# Mutating a nanobody against a bacterial glutathione S-transferase

The nanobody in this run covered an arginine-rich surface made of two helical stretches, a strand and nearby loops. That surface belonged to a glutathione S-transferase from the Terrabacteria group, whose sequence here may represent a single domain.

Target: MNTDPIYHITTRSDWRKARSSMLYHPSSLESEGFIHCSALNQVCSSARRHFYGQTGLVLLEIDPTVSGMKVQWENTTGGEELFPHLYGPLPVRAVLRVYDFPPNPDGNFSLPAGLPARGD

Starting nanobody: QVQLVESGGGLVQAGGSLRLSCAASESISNFVIMGWFRQAPGPEREFVATIDLEDGSTYYRNSVKGRFTISRDNAKNTVYLQMNNMKPEDTAVYYCAALKLISGPVEQYEYYWGQGTQVTVSS

Folding the sequences together gives this model.
């Protein structure tokens, strides 16, 4: 079992709402059946692809070993790279850290301070 | 070190009322969220109600809106759940929960549970 943290990009406002009910339930759960997450080395490329230039974001660092978590490493887009998908809502107690995640001036992203510098 | 102690559970007839209390071992101003979850027979604790301790906003599960009220007493380090017009489906173990923000260059959270108090609603 891979116990390394997994990561999820969302808005500060959605995180504050999740905190209030102690459960994060994004729209992808309804529309796709899971929450999109990343390994650490997938964060910045996912951010570039899906959130280019977007402000008001946070990066959630998630413990995938919390009981009730259903994480599957899969590719649902036809490629070879596997991504962690969380089937079910994310309990707030599984979130280890919350980082501000602003874009760089050019609209791309870098990993927040305090994480290893190996992101892309 | 943080302890949350629930009280006020018990047996009540359908349509009746109970008031749960959750006493914290430290000032509740040290938490960002406190609230109540419940577990009926089954795998998951379900959200019931929370209060944001920074701005006083309250949040409720839809099935309890209008029947349950969460409130606080800072002087007693206690959060309350007033449960009115109770129904058999409210039968569960009720758990107090608290979320503490540990300040630093990165936000970190500590999450605390109480031991639970049984609530049984007879028909």
């Amino acid at each position: 079992m891979n116990t390394d943290p997994i990561y999820h990009i969302t808005t500060r406002s959605d995180w504050r709402k999740a905190r209030s009910s102690m459960l994060y339930h994004p729209s992808s759960l309804e529309s796709e059946g899971f929450i999109h997450c990343s390994a650490l080395n997938q964060v910045c490329s996912s951010a570039r692809r899906h959130f280019y230039g977007q402000t008001g974001l946070v990066l959630l660092e998630i413990d995938p070993t919390v009981s009730g978590m259903k994480v599957q490493w899969e590719n649902t887009t036809g490629g070879e790279e596997l991504f962690p998908h969380l089937y079910g809502p994310l309990p707030v107690r599984a979130v280890l850290r919350v980082y501000d995640f602003p874009p760089n001036p050019d609209g791309n992203f870098s990993l927040p301070a305090g994480l290893p510098a190996r992101g892309d | 070190q943080v302890q949350l102690v629930e009280s006020g559970g018990g047996l009540v007839q359908a349509g009746g009322s109970l008031r749960l209390s959750c006493a914290a071992s430290e000032s509740i101003s040290n938490f960002v969220i406190m609230g109540w979850f419940r577990q009926a027979p089954g795998p998951e604790r379900e959200f019931v109600a929370t209060i944001d301790l920074e701005d006083g906003s309250t949040y409720y599960r839809n099935s309890v809106k209008g029947r349950f009220t969460i409130s606080r007493d800072n002087a007693k380090n206690t959060v309350y759940l007033q449960m009115n017009n109770m129904k058999p489906e409210d039968t569960a173990v009720y758990y107090c929960a608290a979320l503490k923000l540990i300040s630093g260059p990165v936000e970190q959270y500590e999450y605390y549970w109480g031991q639970g108090t049984q609530v049984t609603v007879s028909s």

Residues are numbered sequentially along each chain, without an antibody scheme. All structures and binding effects came from computation rather than experiment. Each step mutated the best design so far, called the parent sequence.

## Step 1: Valine in place of Ile33

This CDR1 mutation was predicted to make the nanobody bind more tightly. Isoleucine had rested against the target's Arg19 and Met22; valine reached both and added Ser20. The binder's Asp52 gained a hydrogen bond to Ser20, its Thr50 shifted its packing from Ser20 to Met22, and its Phe47 left Ser21. The smaller side chain may have let the surfaces settle together. Val33 was carried forward.

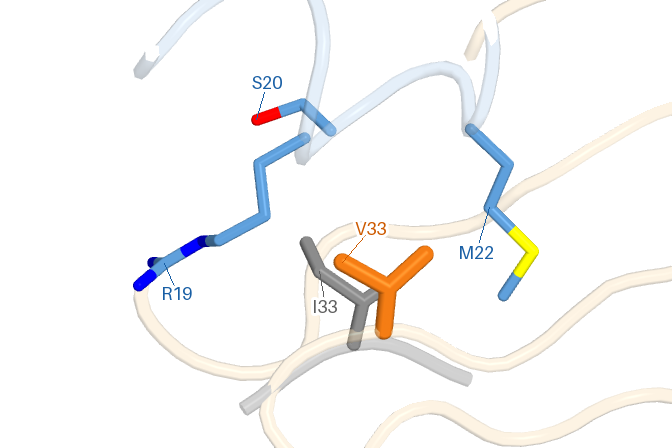
Valine in place of Ile33 beside Arg19, Ser20 and Met22, with the old side chain gray, the new one orange and target residues blue. Each close-up shows one of several predicted models, with close polar atoms joined by dashes; the text goes by what most predictions agree on, which may be fewer bonds.

## Step 2: Glutamate in place of Gln108

Predicted binding was essentially unchanged. In CDR3, glutamine lay against the target's Arg97, and glutamate added a salt bridge to that contact. Burying a charge costs favorable interactions with water, which may have offset the attraction. The parent sequence stayed.

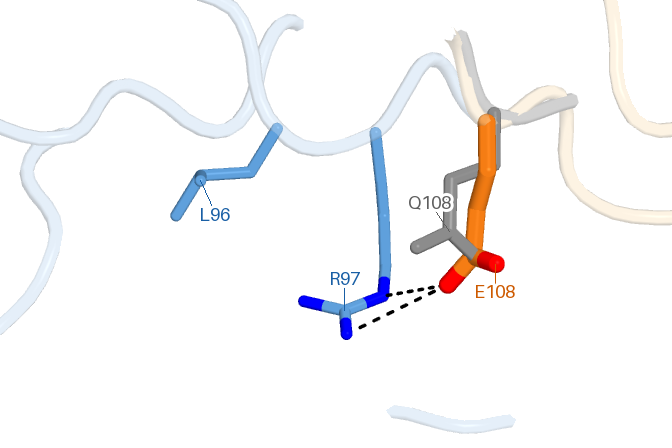
Glutamate in place of Gln108, with the target's Leu96 and Arg97.

## Step 3: Asparagine in place of Val32, phenylalanine in place of Tyr111

The double mutant was predicted to bind more tightly and became the parent sequence. Position 32 in CDR1 still touched the target's Arg19, and the CDR3 ring at 111, now without its hydroxyl, still met Met22 and Arg93. The binder's Glu54 actually lost a salt bridge to Arg16. These contacts did not explain the gain, and neither mutation could be credited alone.

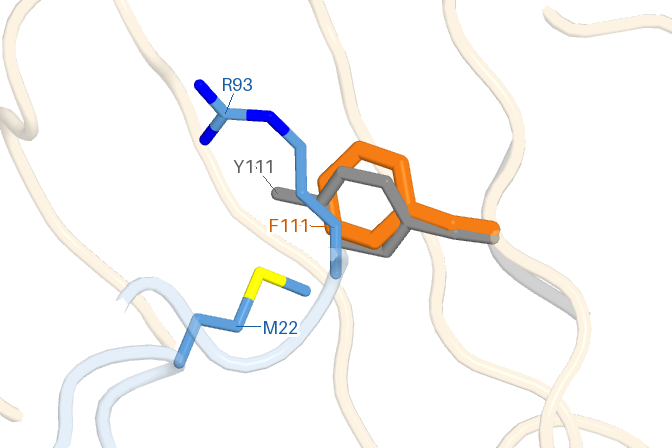
Phenylalanine in place of Tyr111, with the target's Met22 and Arg93.

## Step 4: Glutamate in place of Gln108

On the new parent sequence, this mutation again left predicted binding about level. The salt bridge to the target's Arg97 reappeared alongside the existing packing, and glutamine was retained.

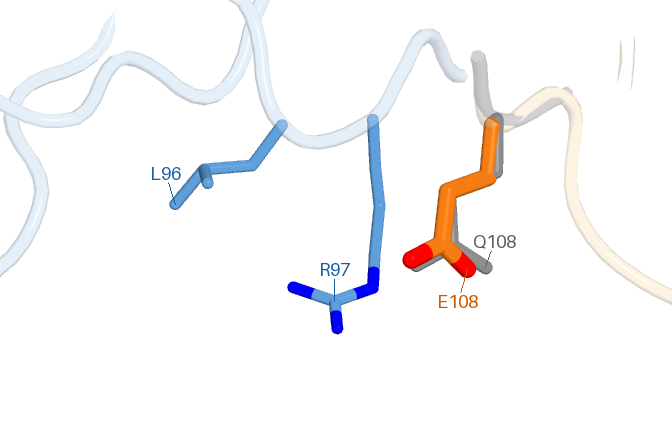
Glutamate in place of Gln108 near the target's Leu96 and Arg97.

## Step 5: Threonine in place of Gly104

Tighter binding was predicted, and Thr104 joined the parent sequence. Neither residue at this CDR3 position made steady contact with the target. Elsewhere, the binder's Glu54 recovered its salt bridge to Arg16, while its Glu107 lost a hydrogen bond to Trp15. Threonine allows fewer backbone shapes than glycine, so the benefit may have come indirectly, from a steadier loop.

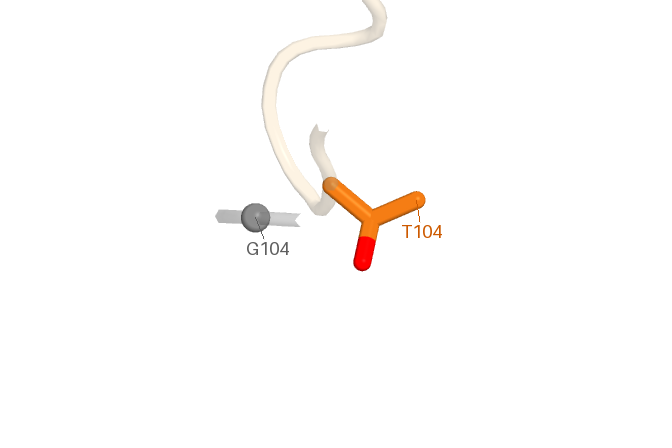
Threonine in place of Gly104, with the old binder laid onto the new pose and no target residue close enough to draw.

## Step 6: Tryptophan in place of Gly35, serine in place of Thr50

This pair was predicted to bind far more weakly and was dropped. Gly35 in CDR1 had only grazed the target's Met22, whereas tryptophan pressed against it and hydrogen-bonded to the Ser20 backbone. In CDR2, serine kept threonine's bond to that backbone but lost its packing on Ser21 and Met22.

The binder's Val33, Asp52 and Tyr59 also lost packing, and its Glu107 came near the target's like-charged Asp100. The large ring may have crowded the site, though the missing threonine methyl could also have mattered.

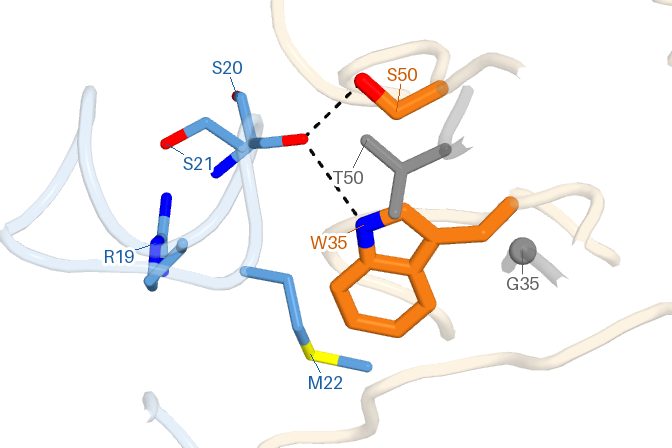
Serine in place of Thr50 and tryptophan in place of Gly35, with the target's Arg19, Ser20, Ser21 and Met22.

## Step 7: Valine in place of Ser57

The variant was predicted to bind about as well as the parent sequence, which was kept. This CDR2 serine only brushed the target's Ser20, and valine found no lasting contact, so there was probably little to lose.

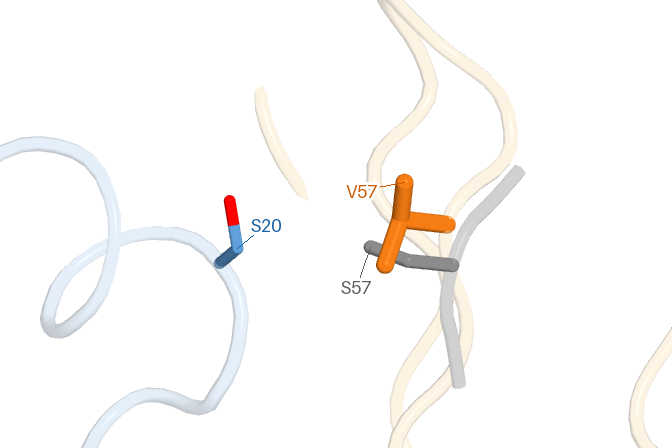
Valine in place of Ser57, with the target's Ser20.

## Step 8: Isoleucine in place of Asn32, phenylalanine in place of Leu99

Together these were predicted to weaken binding, and neither was kept. Isoleucine still touched the target's Arg19. In CDR3, leucine had spanned Arg19 and Val92, but phenylalanine reached only Val92. The binder's Val33 also lost Arg19, although its Tyr109 gained a hydrogen bond to Trp15. An arginine's hydrocarbon stem offers useful packing surface, and poorer coverage of it may explain the decline.

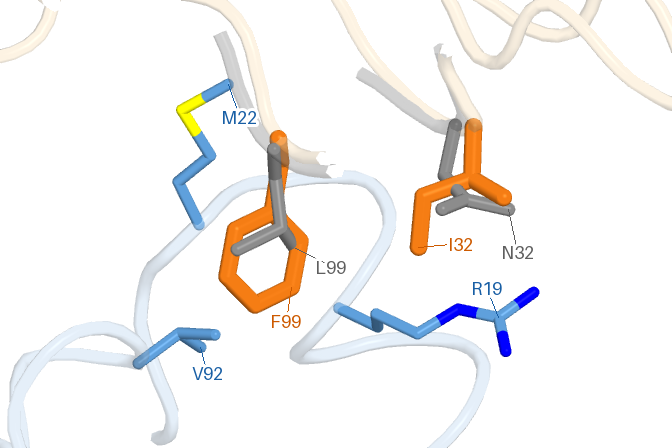
Phenylalanine in place of Leu99 and isoleucine in place of Asn32, with the target's Arg19, Met22 and Val92.

## Step 9: Tyrosine in place of Asp52, threonine in place of Ser57

With these CDR2 mutations, the nanobody was predicted to bind more weakly. Aspartate had formed a salt bridge with the target's Arg16 and a hydrogen bond with Ser20. Tyrosine bonded to the backbones of both and lay across them and Arg19, while Thr57 merely skimmed Arg16.

Nearby contacts rearranged, with the binder's Val33 leaving Ser20 and its Thr50 leaving Met22. A broad ring perhaps could not substitute for a compact, charged side chain, although the mutations were not separated. The parent sequence stood.

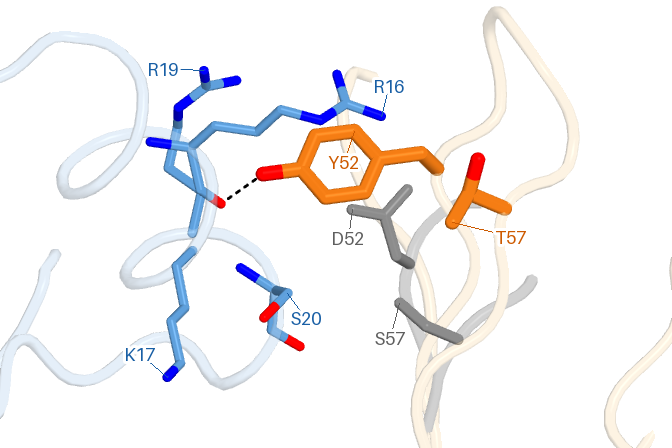
Tyrosine in place of Asp52 and threonine in place of Ser57, with the target's Arg16, Lys17, Arg19 and Ser20.

## Step 10: Leucine in place of Val33

Leucine was predicted to bind more weakly, so valine remained. The larger residue kept the target's Ser20 and Met22 but lost Arg19. The binder's Asn32 also left Arg19, its Thr50 left Met22, and its Asp52 lost the hydrogen bond to Ser20, despite new packing by its Phe47, Leu99 and Phe111. With both leucine and isoleucine trailing valine, the space here appeared to suit the smaller side chain.

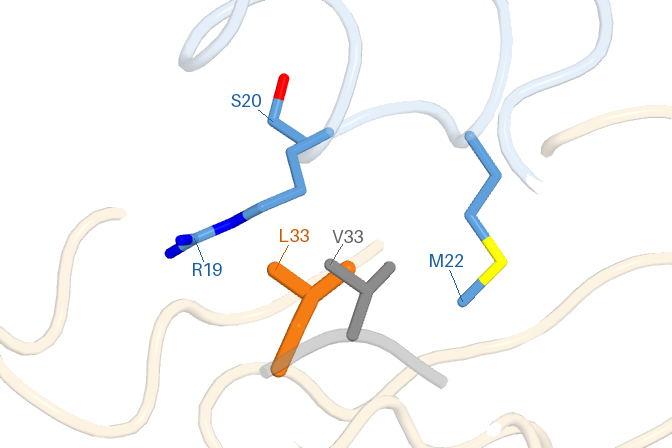
Leucine in place of Val33, with the target's Arg19, Ser20 and Met22.

## Step 11: Aspartate in place of Asn32, glutamate in place of Gln108

The prediction was for weaker binding, and the pair was discarded. Both residues kept their packing and gained salt bridges, Asp32 with the target's Arg19 and Glu108 with Arg97. However, the binder's Val33 lost Arg19. Since Glu108 alone had been neutral on earlier parent sequences, Asp32 was the likelier cause, though it was not tested alone.

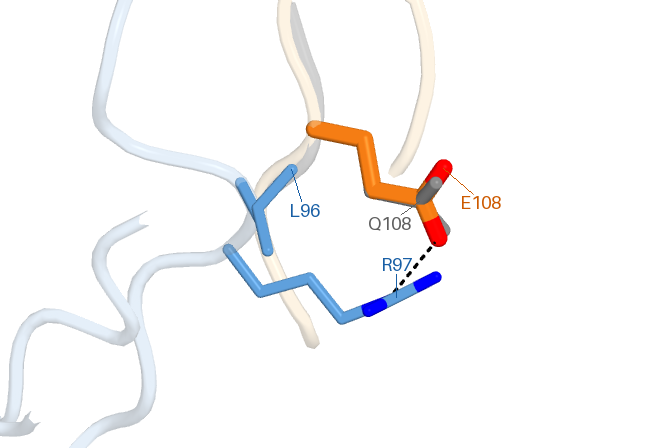
Glutamate in place of Gln108, shown with the target's Leu96 and Arg97.

## Step 12: Glycine in place of Glu107

This CDR3 variant was predicted to bind more weakly and was set aside. Glycine preserved the backbone hydrogen bond to the target's Val98, but glutamate's packing on Val98 and salt bridge to Arg12 both disappeared. The side chain therefore seemed to contribute, and added loop flexibility may have cost something too.

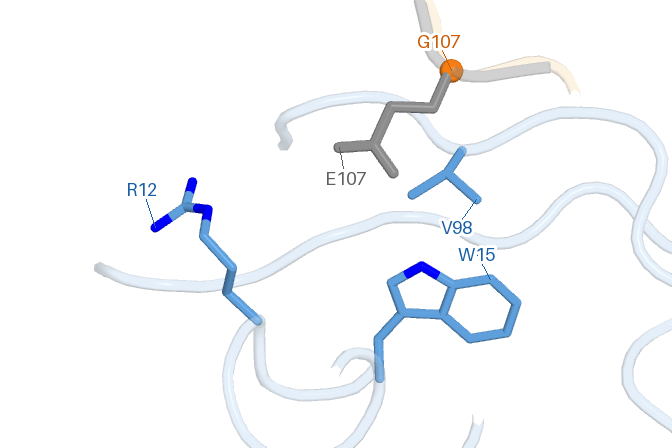
Glycine in place of Glu107, with the target's Arg12, Trp15 and Val98.

## Step 13: Arginine in place of Ser57

Predicted binding hardly moved, leaving the parent sequence in place. Like valine, arginine gave up serine's glancing contact with the target's Ser20 and formed no steady replacement. Tolerance of a positive charge so near this basic surface suggested that the side chain stayed out in water.

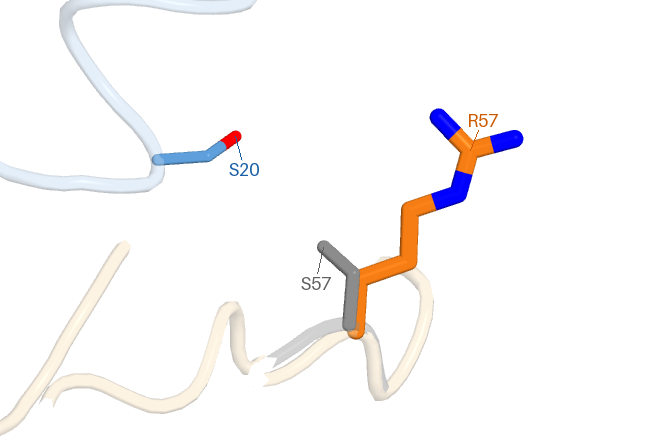
Arginine in place of Ser57, with the target's Ser20.

## Step 14: Proline in place of Asp55, alanine in place of Val106

Much weaker binding was predicted, and both mutations were rejected. Proline removed Asp55's salt bridge to the target's Arg16. The binder's Asp52 and Glu54 lost Arg16 as well, and Glu54 also lost Arg19. In CDR3, alanine retained valine's contact with Tyr99 but no longer reached Arg97. Proline may have reshaped the acidic CDR2 loop, although the blame could not be divided between the mutations.

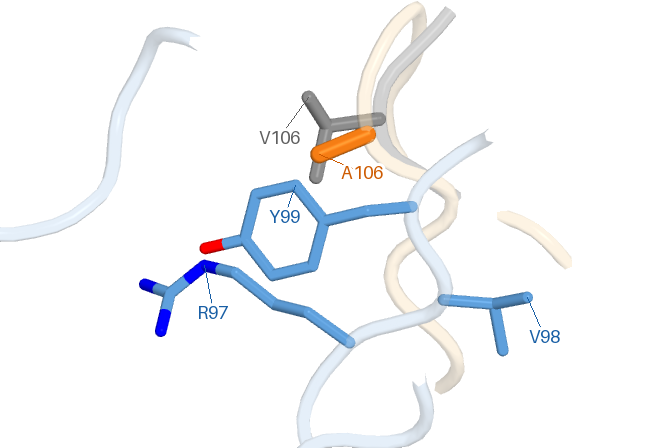
Alanine in place of Val106, with the target's Arg97, Val98 and Tyr99.

## Step 15: Aspartate in place of Pro105, glutamate in place of Gln108

This CDR3 pair was predicted to bind much like the parent sequence and was not adopted. Proline's faint contact with the target's Val98 vanished, and Glu108 again paired with Arg97. The binder's Glu107 gained a hydrogen bond to Trp15, and its Tyr109 a backbone bond to Leu96. Why these additions brought no benefit was unclear.

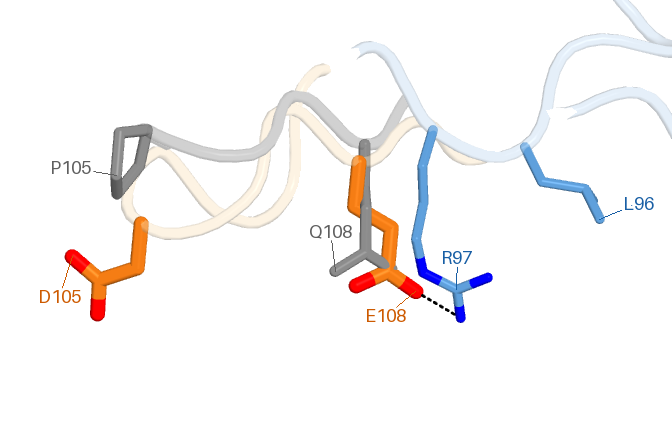
Glutamate in place of Gln108 and aspartate in place of Pro105, with the target's Leu96 and Arg97.

## Step 16: Asparagine in place of Leu99, methionine in place of Pro105

The variant was predicted to bind far more weakly and was not kept. Its position on the target was too uncertain to assign contacts. Previously, Leu99 had packed against the target's Arg19 and Val92, while Pro105 only grazed Val98. Because position 105 had tolerated aspartate in the previous pair, losing leucine's nonpolar surface was the more plausible cause, though methionine could have contributed.

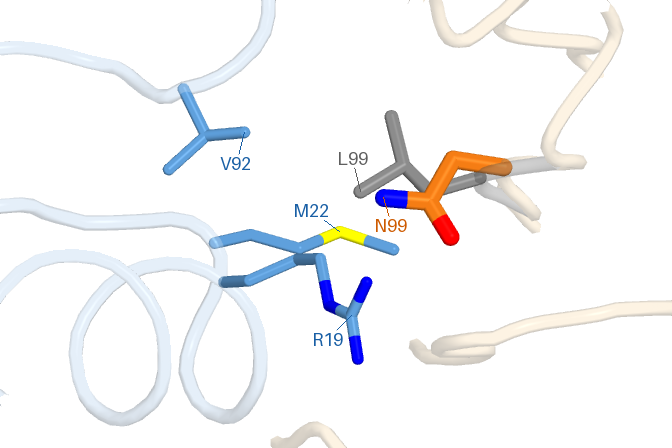
Asparagine in place of Leu99, with the variant laid onto the earlier design's pose beside the target's Arg19, Met22 and Val92.

## The resulting nanobody

The best design was the one from step 5, carrying Asn32, Val33, Thr104 and Phe111. It was predicted to bind far more tightly than the starting nanobody, with a confidently modelled interface.

Final nanobody: QVQLVESGGGLVQAGGSLRLSCAASESISNFNVMGWFRQAPGPEREFVATIDLEDGSTYYRNSVKGRFTISRDNAKNTVYLQMNNMKPEDTAVYYCAALKLISTPVEQYEFYWGQGTQVTVSS

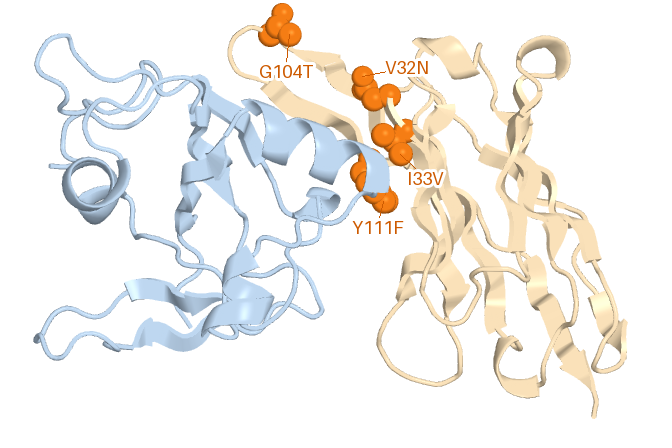
The final complex, with the target pale blue, the binder pale orange and side chains that differ from the start as orange spheres.

## What this target wants from a binder

The predictions favored close packing around the target's Arg19, Ser20 and Met22. On the binder, that meant a small, branched Val33, nonpolar Leu99, hydrogen-bonding Thr50 and aromatic Tyr109 and Phe111. Neutral Asn32 and the probably indirect help of Thr104 completed the preferred set.

The best model also placed the binder's acidic Asp52, Glu54 and Asp55 against the target's Arg16, with Glu54 reaching Arg19. Along the target's strand, the binder's Val106 covered Arg97 and Tyr99, while its Glu107 joined the Val98 backbone and paired with Arg12.

The predictions argued against a larger side chain at binder position 33 or glycine at 107. Less certainly, since these came in pairs, they disfavored bulky rings at 35 and 52, proline at 55, trimming Thr50 or Val106, and replacing Asn32 or Leu99. Position 57 was tolerant, and an extra salt bridge from position 108 brought no predicted gain.